# A minibinder against a RelE/StbE toxin

The starting design was an 87-residue minibinder that laid three strands and its first helix against a RelE/StbE replicon stabilization toxin from Alphaproteobacteria. All structures and binding effects described here were computed, and none was measured in a laboratory.

Target sequence: MKVIFSNVARRGLKRMPVTDRVAIVSKLERFAADGTGDVIKLVGEPRFRLRHGVWRAVFELVDDVYVVRIAHRKDIYR

Starting binder: MKLSKEDKKIVKAAAKEIREDKGGKVPVAIRIKEGNGDDEDNEALYEFTVNKNNLDDVEVEVDDGVFSDKQEERAEKIKEAIIDALR

Predicted starting complex, target first:
């Protein structure tokens, strides 16, 4: 599986400190490769959230890891 | 505040998913919406951990001030309804 970022997710990455950005992308790539990571399925929908510190990446699994949004846990859907 | 149809579907789905989880402590993430807007209405992720061996032991990972008062009230009602469904 590959990691694909939506436009919304790409804007979220740009707002992160560089070290957090590198780490969350690496964690997403690891999850895509072997399914490991701090990942929880959202109840009642085909989306998942990966946690890195205070940051959350919301993604879908269809063919690949499609990242819908990345944000601070305080702002994930603002 | 009364649970909506969507909230009741979330409660049923969550209870089922928690019962099917093999772990004794089950982390849960729910997307909480405040209104019916067609854009990004004050949505947030409400996260808590259910202890299937002690339903009174619920560990919530939500900071005060992350949710609006309405979102928090709705999230707490959904959480309580999930716990009740597991009893």

Binder Ala14, Pro27, Ala29 and Ile30 covered target Ile40 and Val43, with Ala29 forming a backbone hydrogen bond to Val43. Binder Leu45 rested on target Leu42, Arg49 and Ile76. Salt bridges joined binder Glu17 to target Lys41, Arg31 to Glu45, Glu47 to Arg49 and Arg56, Glu61 to Arg51 and Arg56, and Asp63 to Arg73.

Each variant was built from and compared with the parent, the best design up to that point.

## G35P, E40D, K79L

Introduced into the binder, G35P, E40D and K79L compromised predicted affinity. Loop residue Glu40 had only grazed target Arg69, Tyr77 and Arg78, while Gly35 and Lys79 had no lasting contact. The variant could not be placed reliably, which these sparse contacts did not explain.

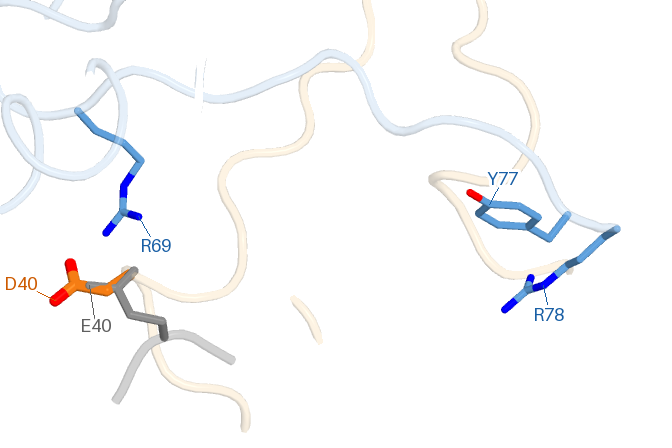
E40D near target Arg69, Tyr77 and Arg78, with the old side chain gray, the new one orange and target residues blue. Only one of the repeated predictions is pictured each time, with dashes for its possible hydrogen bonds; the description keeps to bonds found in a majority of the models.

## A14D, I30V, E43K

The modelled grip of the A14D, I30V, E43K variant was far looser than the parent's. Ala14 and Ile30 had lain against target Val43, and Glu43 against target Tyr77. No dependable pose remained. A carboxylate beside a hydrophobic valine, or a lysine facing this basic surface, could have been responsible.

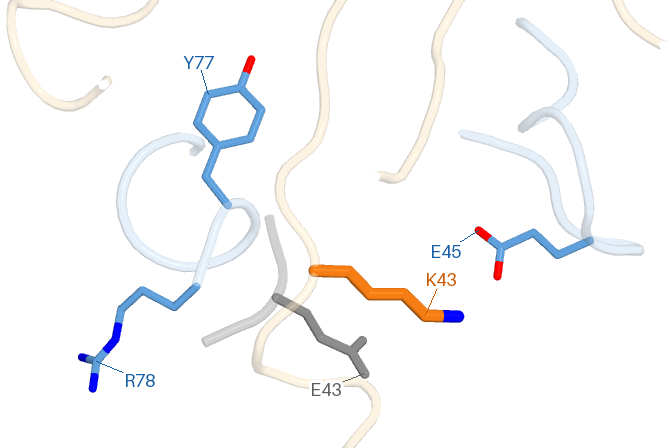
E43K with target Glu45, Tyr77 and Arg78.

## R31A, D39G, D63E

Per the model, R31A, D39G and D63E probably enhanced recognition of the target greatly. On strand 1, Arg31 had paired with target Glu45 and touched Tyr77, but also sat near the like-charged Arg47. Alanine gave up all three interactions, and in the shifted pose binder Glu43 bridged to Arg47. On strand 3, the longer Glu63 paired with target Arg69 instead of Arg73 and leaned on Ala71. Loop position 39 stayed out of contact.

Relieved repulsion and better acid placement were plausible causes, though no substitution was isolated. This variant became the parent.

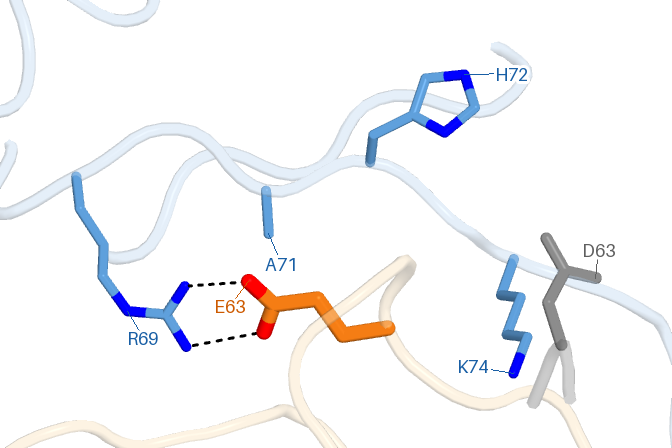
D63E with target Arg69, Ala71, His72 and Lys74, the old binder laid onto the new pose.

## E17M, E40D

With E17M and E40D in place, predicted binding fell. Met17 in helix 1 settled on target Val43, which Glu17 had only brushed, and position 40 made no contact. However, the pose moved, and binder Val62 lost its backbone hydrogen bond to target Lys74, perhaps outweighing the hydrophobic gain.

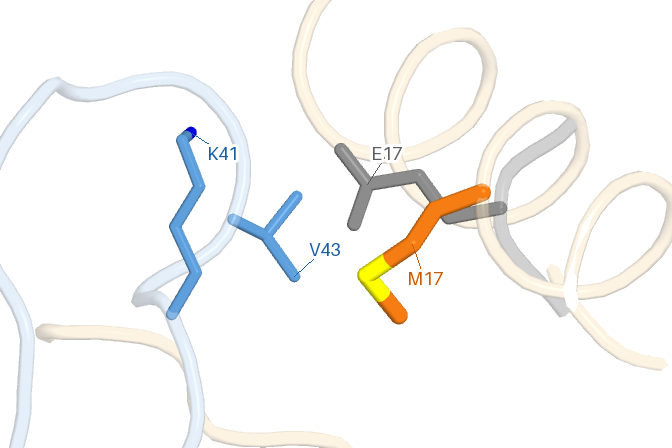
E17M beside target Lys41 and Val43.

## A29M, E61R, E72A

The A29M, E61R, E72A variant was predicted to be far weaker than the parent, and its placement was uncertain. Ala29 had fitted against target Ile40, where methionine may have been too bulky. E61R turned the salt-bridge partner of target Arg56 into a like charge. Glu72 had made no steady contact.

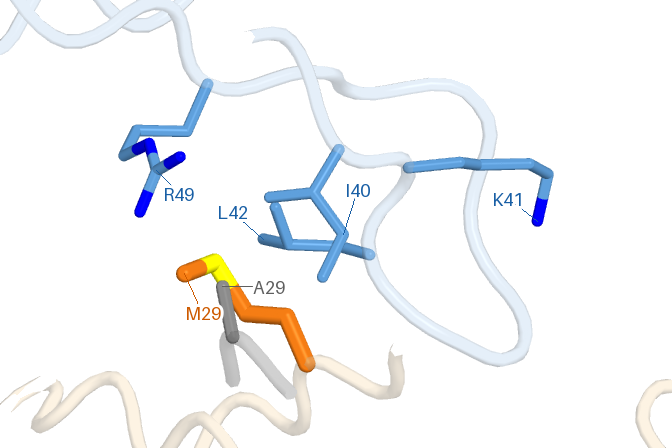
A29M among target Ile40, Lys41, Leu42 and Arg49.

## E63K, D64R

Assessed computationally, E63K with D64R badly underperformed the parent. Glu63 had paired with target Arg69, and Asp64 had lain against target His72 and Lys74. Replacing both acids with bases probably created repulsion, and no convincing pose emerged.

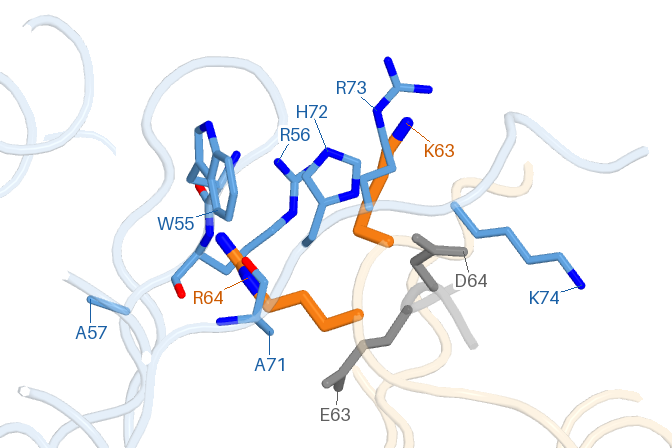
D64R and E63K laid onto the parent's pose, near target Arg56, Ala71, His72, Arg73 and Lys74.

## I30V, E59V

Together, I30V and E59V lowered predicted affinity. Val30 still touched target Val43, though with one carbon fewer, while Val59 on strand 3 lost the contact Glu59 had made with target Ile76. Either loss of packing might have mattered.

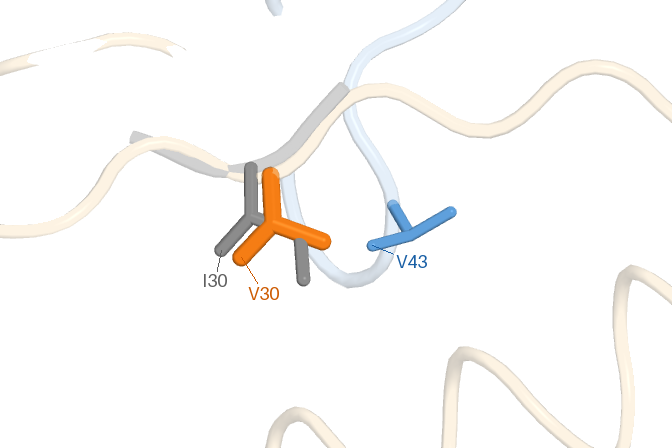
I30V against target Val43.

## E40D, E59V

The E40D, E59V variant held the target more loosely in the model. Position 40 stayed clear of the target, and Val59 again missed target Ile76. As the pose shifted, binder Glu63 gained a bridge to target Arg73, but Glu61 lost its bridge to Arg56 and Leu45 left target Val58.

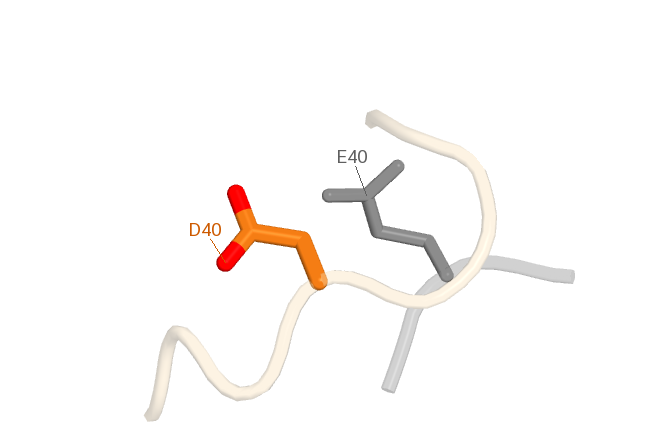
E40D, with no target residue close enough to be drawn.

## E40D, V58I, E59V

According to the model, E40D, V58I and E59V probably improved recognition. This variant differed from the previous one only by V58I, so that loop substitution made the difference in this background. Ile58 and Val59 merely grazed target Arg78, and binder Lys33 came unfavorably near target Arg47, leaving the gain unexplained by contacts. The larger isoleucine may have steadied the approach to strand 3. All three substitutions were carried forward.

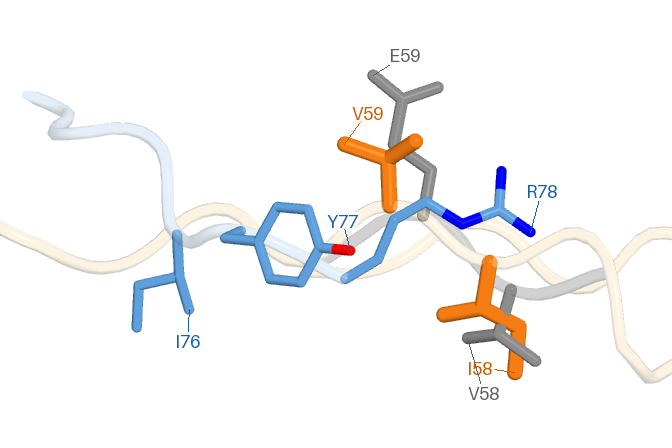
E59V and V58I near target Ile76, Tyr77 and Arg78.

## A44L, V59K, V62H

With A44L, V59K and V62H, computed binding fell sharply. His62 lost the backbone hydrogen bond to target Lys74 and the packing on Ile76 that valine had provided. Lys59 made no contact, and Leu44 only skimmed target Tyr77. The pose moved and binder Glu43 lost its bridge to target Arg69; new contacts elsewhere apparently did not compensate.

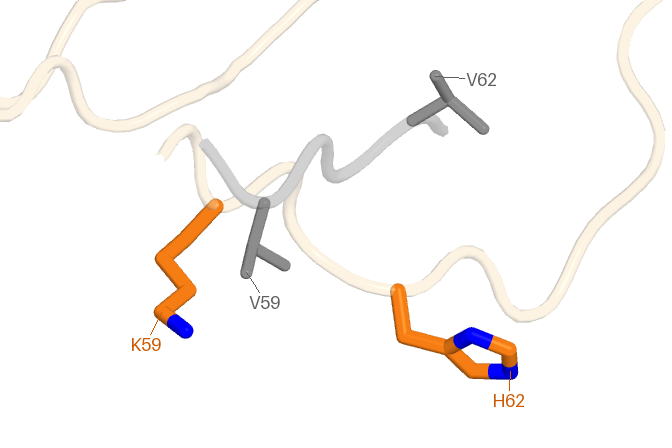
V62H and V59K, the old binder laid onto the new pose, with no target residue close enough to be drawn.

## R19K, D57E, V62I

The R19K, D57E, V62I binder was likely looser than the parent in the model. Positions 19 and 57 were out of contact before and after. Ile62 kept the backbone hydrogen bond to target Lys74, but its packing moved from Ile76 to Lys74, a modest change that did not clearly explain the loss.

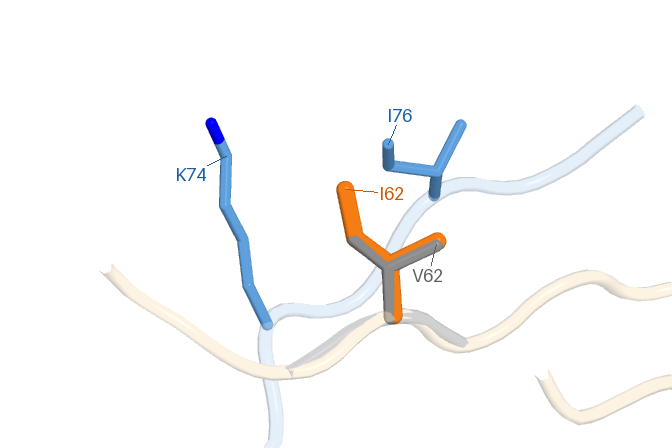
V62I with target Lys74 and Ile76.

## A29V, D40N, E63Q

A29V, D40N and E63Q performed far below the parent in prediction. Val29 kept alanine's contacts and added target Leu42, which binder Leu45 left in turn. Asn40 touched nothing. Neutral Gln63 lost the salt bridge to target Arg69, suggesting that charge mattered here, although crowding by Val29 was also possible.

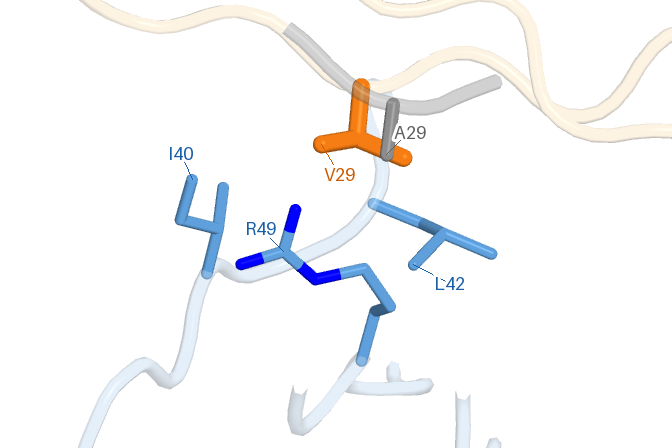
A29V with target Ile40, Leu42 and Arg49.

## L45Q, E47R

Introducing L45Q and E47R severely compromised predicted affinity and left the pose unresolved. On strand 2, Leu45 had covered target Leu42, Arg56 and Val58, and Glu47 had bridged target Arg49 and Arg56. The pair put a polar group on a hydrophobic patch and a positive charge beside two arginines.

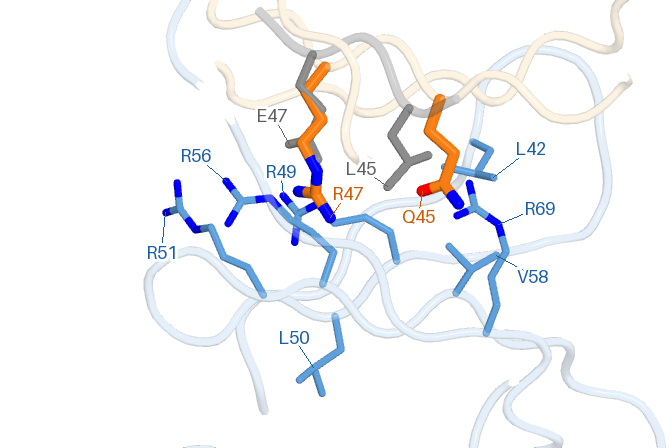
L45Q and E47R laid onto the parent's pose, near target Leu42, Arg49, Arg51, Arg56 and Val58.

## E17S, D57G, V60M

The predicted grip of the E17S, D57G, V60M variant was looser than before. Ser17 dropped the parent's salt bridge to target Lys41, and position 57 remained out of contact. Met60 lost the backbone hydrogen bond to target Ile76, possibly because methionine favors a strand less than valine does.

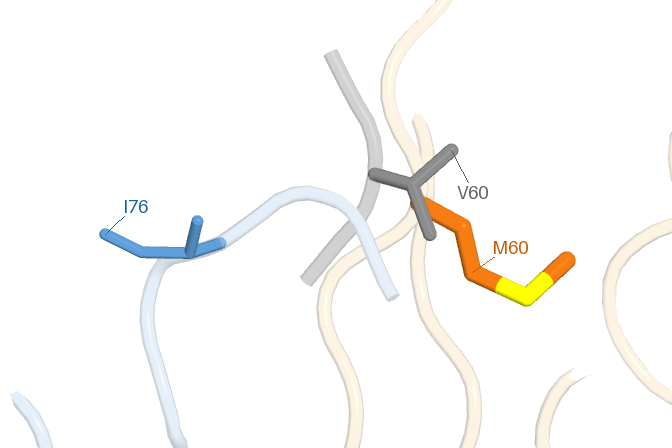
V60M beside target Ile76.

## A13V, L45M, E61K

Per the model, A13V, L45M and E61K probably impaired recognition severely. Val13 gained packing on target Val43, and Met45 kept target Leu42 but left Arg56 and Val58. Lys61 forfeited salt bridges to target Arg56 and Arg73 and sat near Arg51, a likely repulsion. The shifted pose also broke binder Val62's backbone hydrogen bond and Glu63's salt bridge.

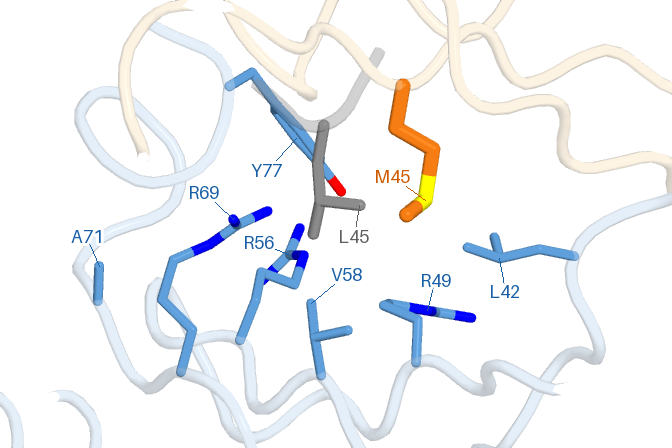
L45M among target Leu42, Arg49, Arg56, Val58 and Tyr77.

## E43D, L45S, V62Y

With E43D, L45S and V62Y in place, modelled binding dropped steeply and no trustworthy pose was found. Glu43 had bridged target Arg47 and Arg69, perhaps too far a reach for aspartate. Serine removed Leu45's hydrophobic bulk, while tyrosine put a large ring where Val62 had met target Ile76.

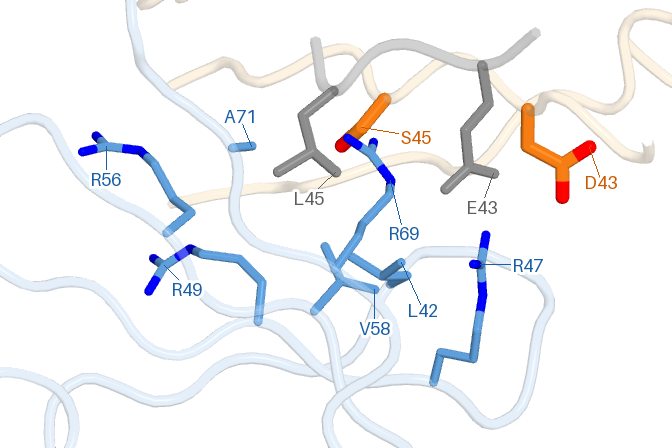
L45S and E43D laid onto the parent's pose, near target Leu42, Arg47, Val58 and Arg69.

## E17M, E72H

The E17M, E72H binder was predicted to be tighter than the parent. Met17 gave up the salt bridge to target Lys41 and only brushed Val43. In helix 2, His72 hydrogen-bonded to target Tyr77, whereas Glu72 had merely grazed Ile76. Binder Glu61 also gained packing on Ile76. Since E17M had earlier appeared in a weaker variant, histidine was the likelier contributor, though it was never tried alone. Both substitutions entered the parent.

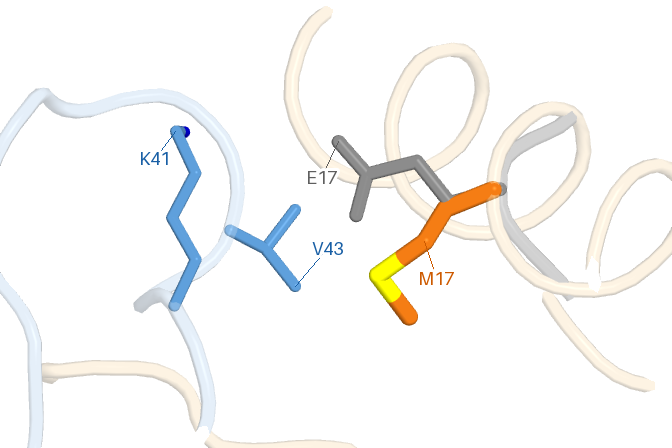
E17M near target Lys41 and Val43.

## G39D, V59E, V62T

Assessed in the model, G39D, V59E and V62T underperformed the parent. Val59 had by now packed on target Ile76 and Arg78, and Val62 had backbone hydrogen bonds to target Lys74 and Asp75. Neither replacement held any contact, nor did Asp39. The pose shifted and binder Val60 lost its backbone bond to target Tyr77, suggesting that strand 3 had peeled away.

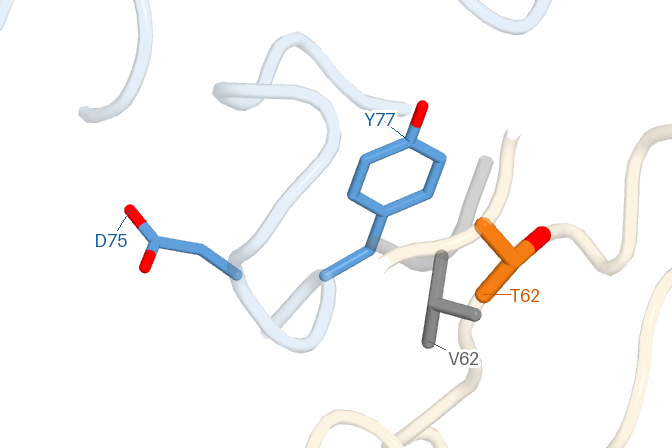
V62T with target Asp75 and Tyr77.

## E43P, L45V, E47R

Combined, E43P, L45V and E47R greatly reduced predicted affinity, leaving no reliable pose. They removed the acids that had paired with target Arg47, Arg69, Arg49 and Arg56, and shortened the leucine between them. Proline, lacking a backbone NH, may also have disrupted strand 2.

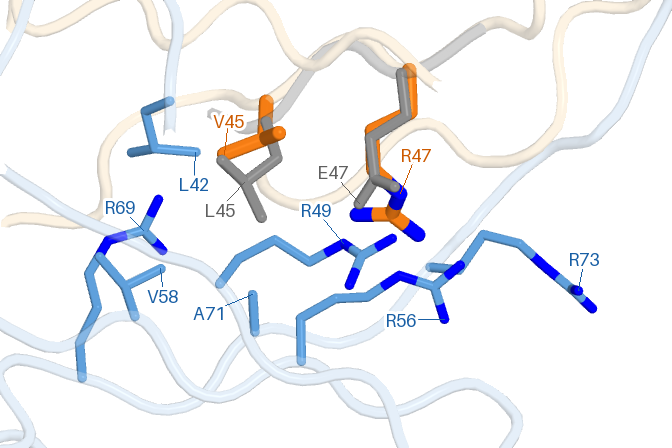
L45V and E47R laid onto the parent's pose, near target Leu42, Arg49, Arg56 and Val58.

## The final design

The best design was the E17M, E72H variant, which also carried R31A, D39G, E40D, V58I, E59V and D63E. It was predicted to bind far better than the start, with a confidently modelled interface.

Final binder: MKLSKEDKKIVKAAAKMIREDKGGKVPVAIAIKEGNGDGDDNEALYEFTVNKNNLDDIVVEVEDGVFSDKQHERAEKIKEAIIDALR

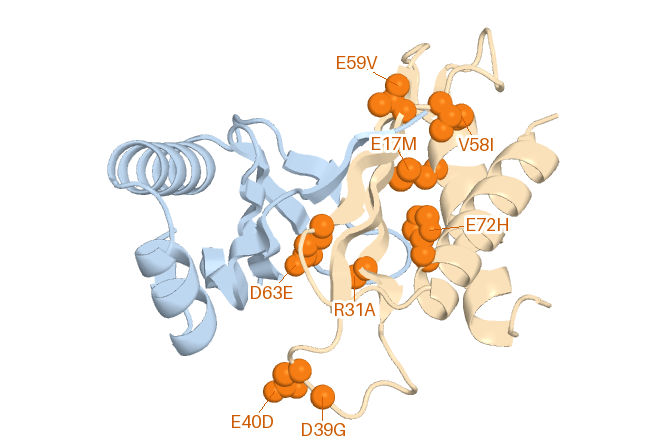
The final complex, with the target pale blue, the binder pale orange and side chains that differ from the start as orange spheres.

## What the target wants from a binder

The predictions favored acids facing the target's arginines: binder Glu43 at Arg47 and Arg69, Glu47 at Arg49 and Arg56, Glu61 at Arg56, and Glu63 at Arg69. Among them, they favored leucine at binder position 45, covering target Leu42 and Val58. Compact nonpolar residues (binder Ala14, Pro27, Ala29 and Ile30) suited target Ile40 and Val43.

They also favored backbone pairing of binder Val60, Val62 and Asp64 with the target's stretch from His72 to Tyr77. Binder Ile58 and Val59 preceded this pairing, and binder His72 and Glu76 supplied hydrogen bonds to target Tyr77.

The changes to avoid were positive charge at binder positions 43, 47, 61, 63 and 64, larger residues at 29, and replacement of Leu45, Val60 or Val62; removing Arg31 accompanied the largest predicted gain. Because substitutions came in groups, these patterns were better supported than the effect of any single residue.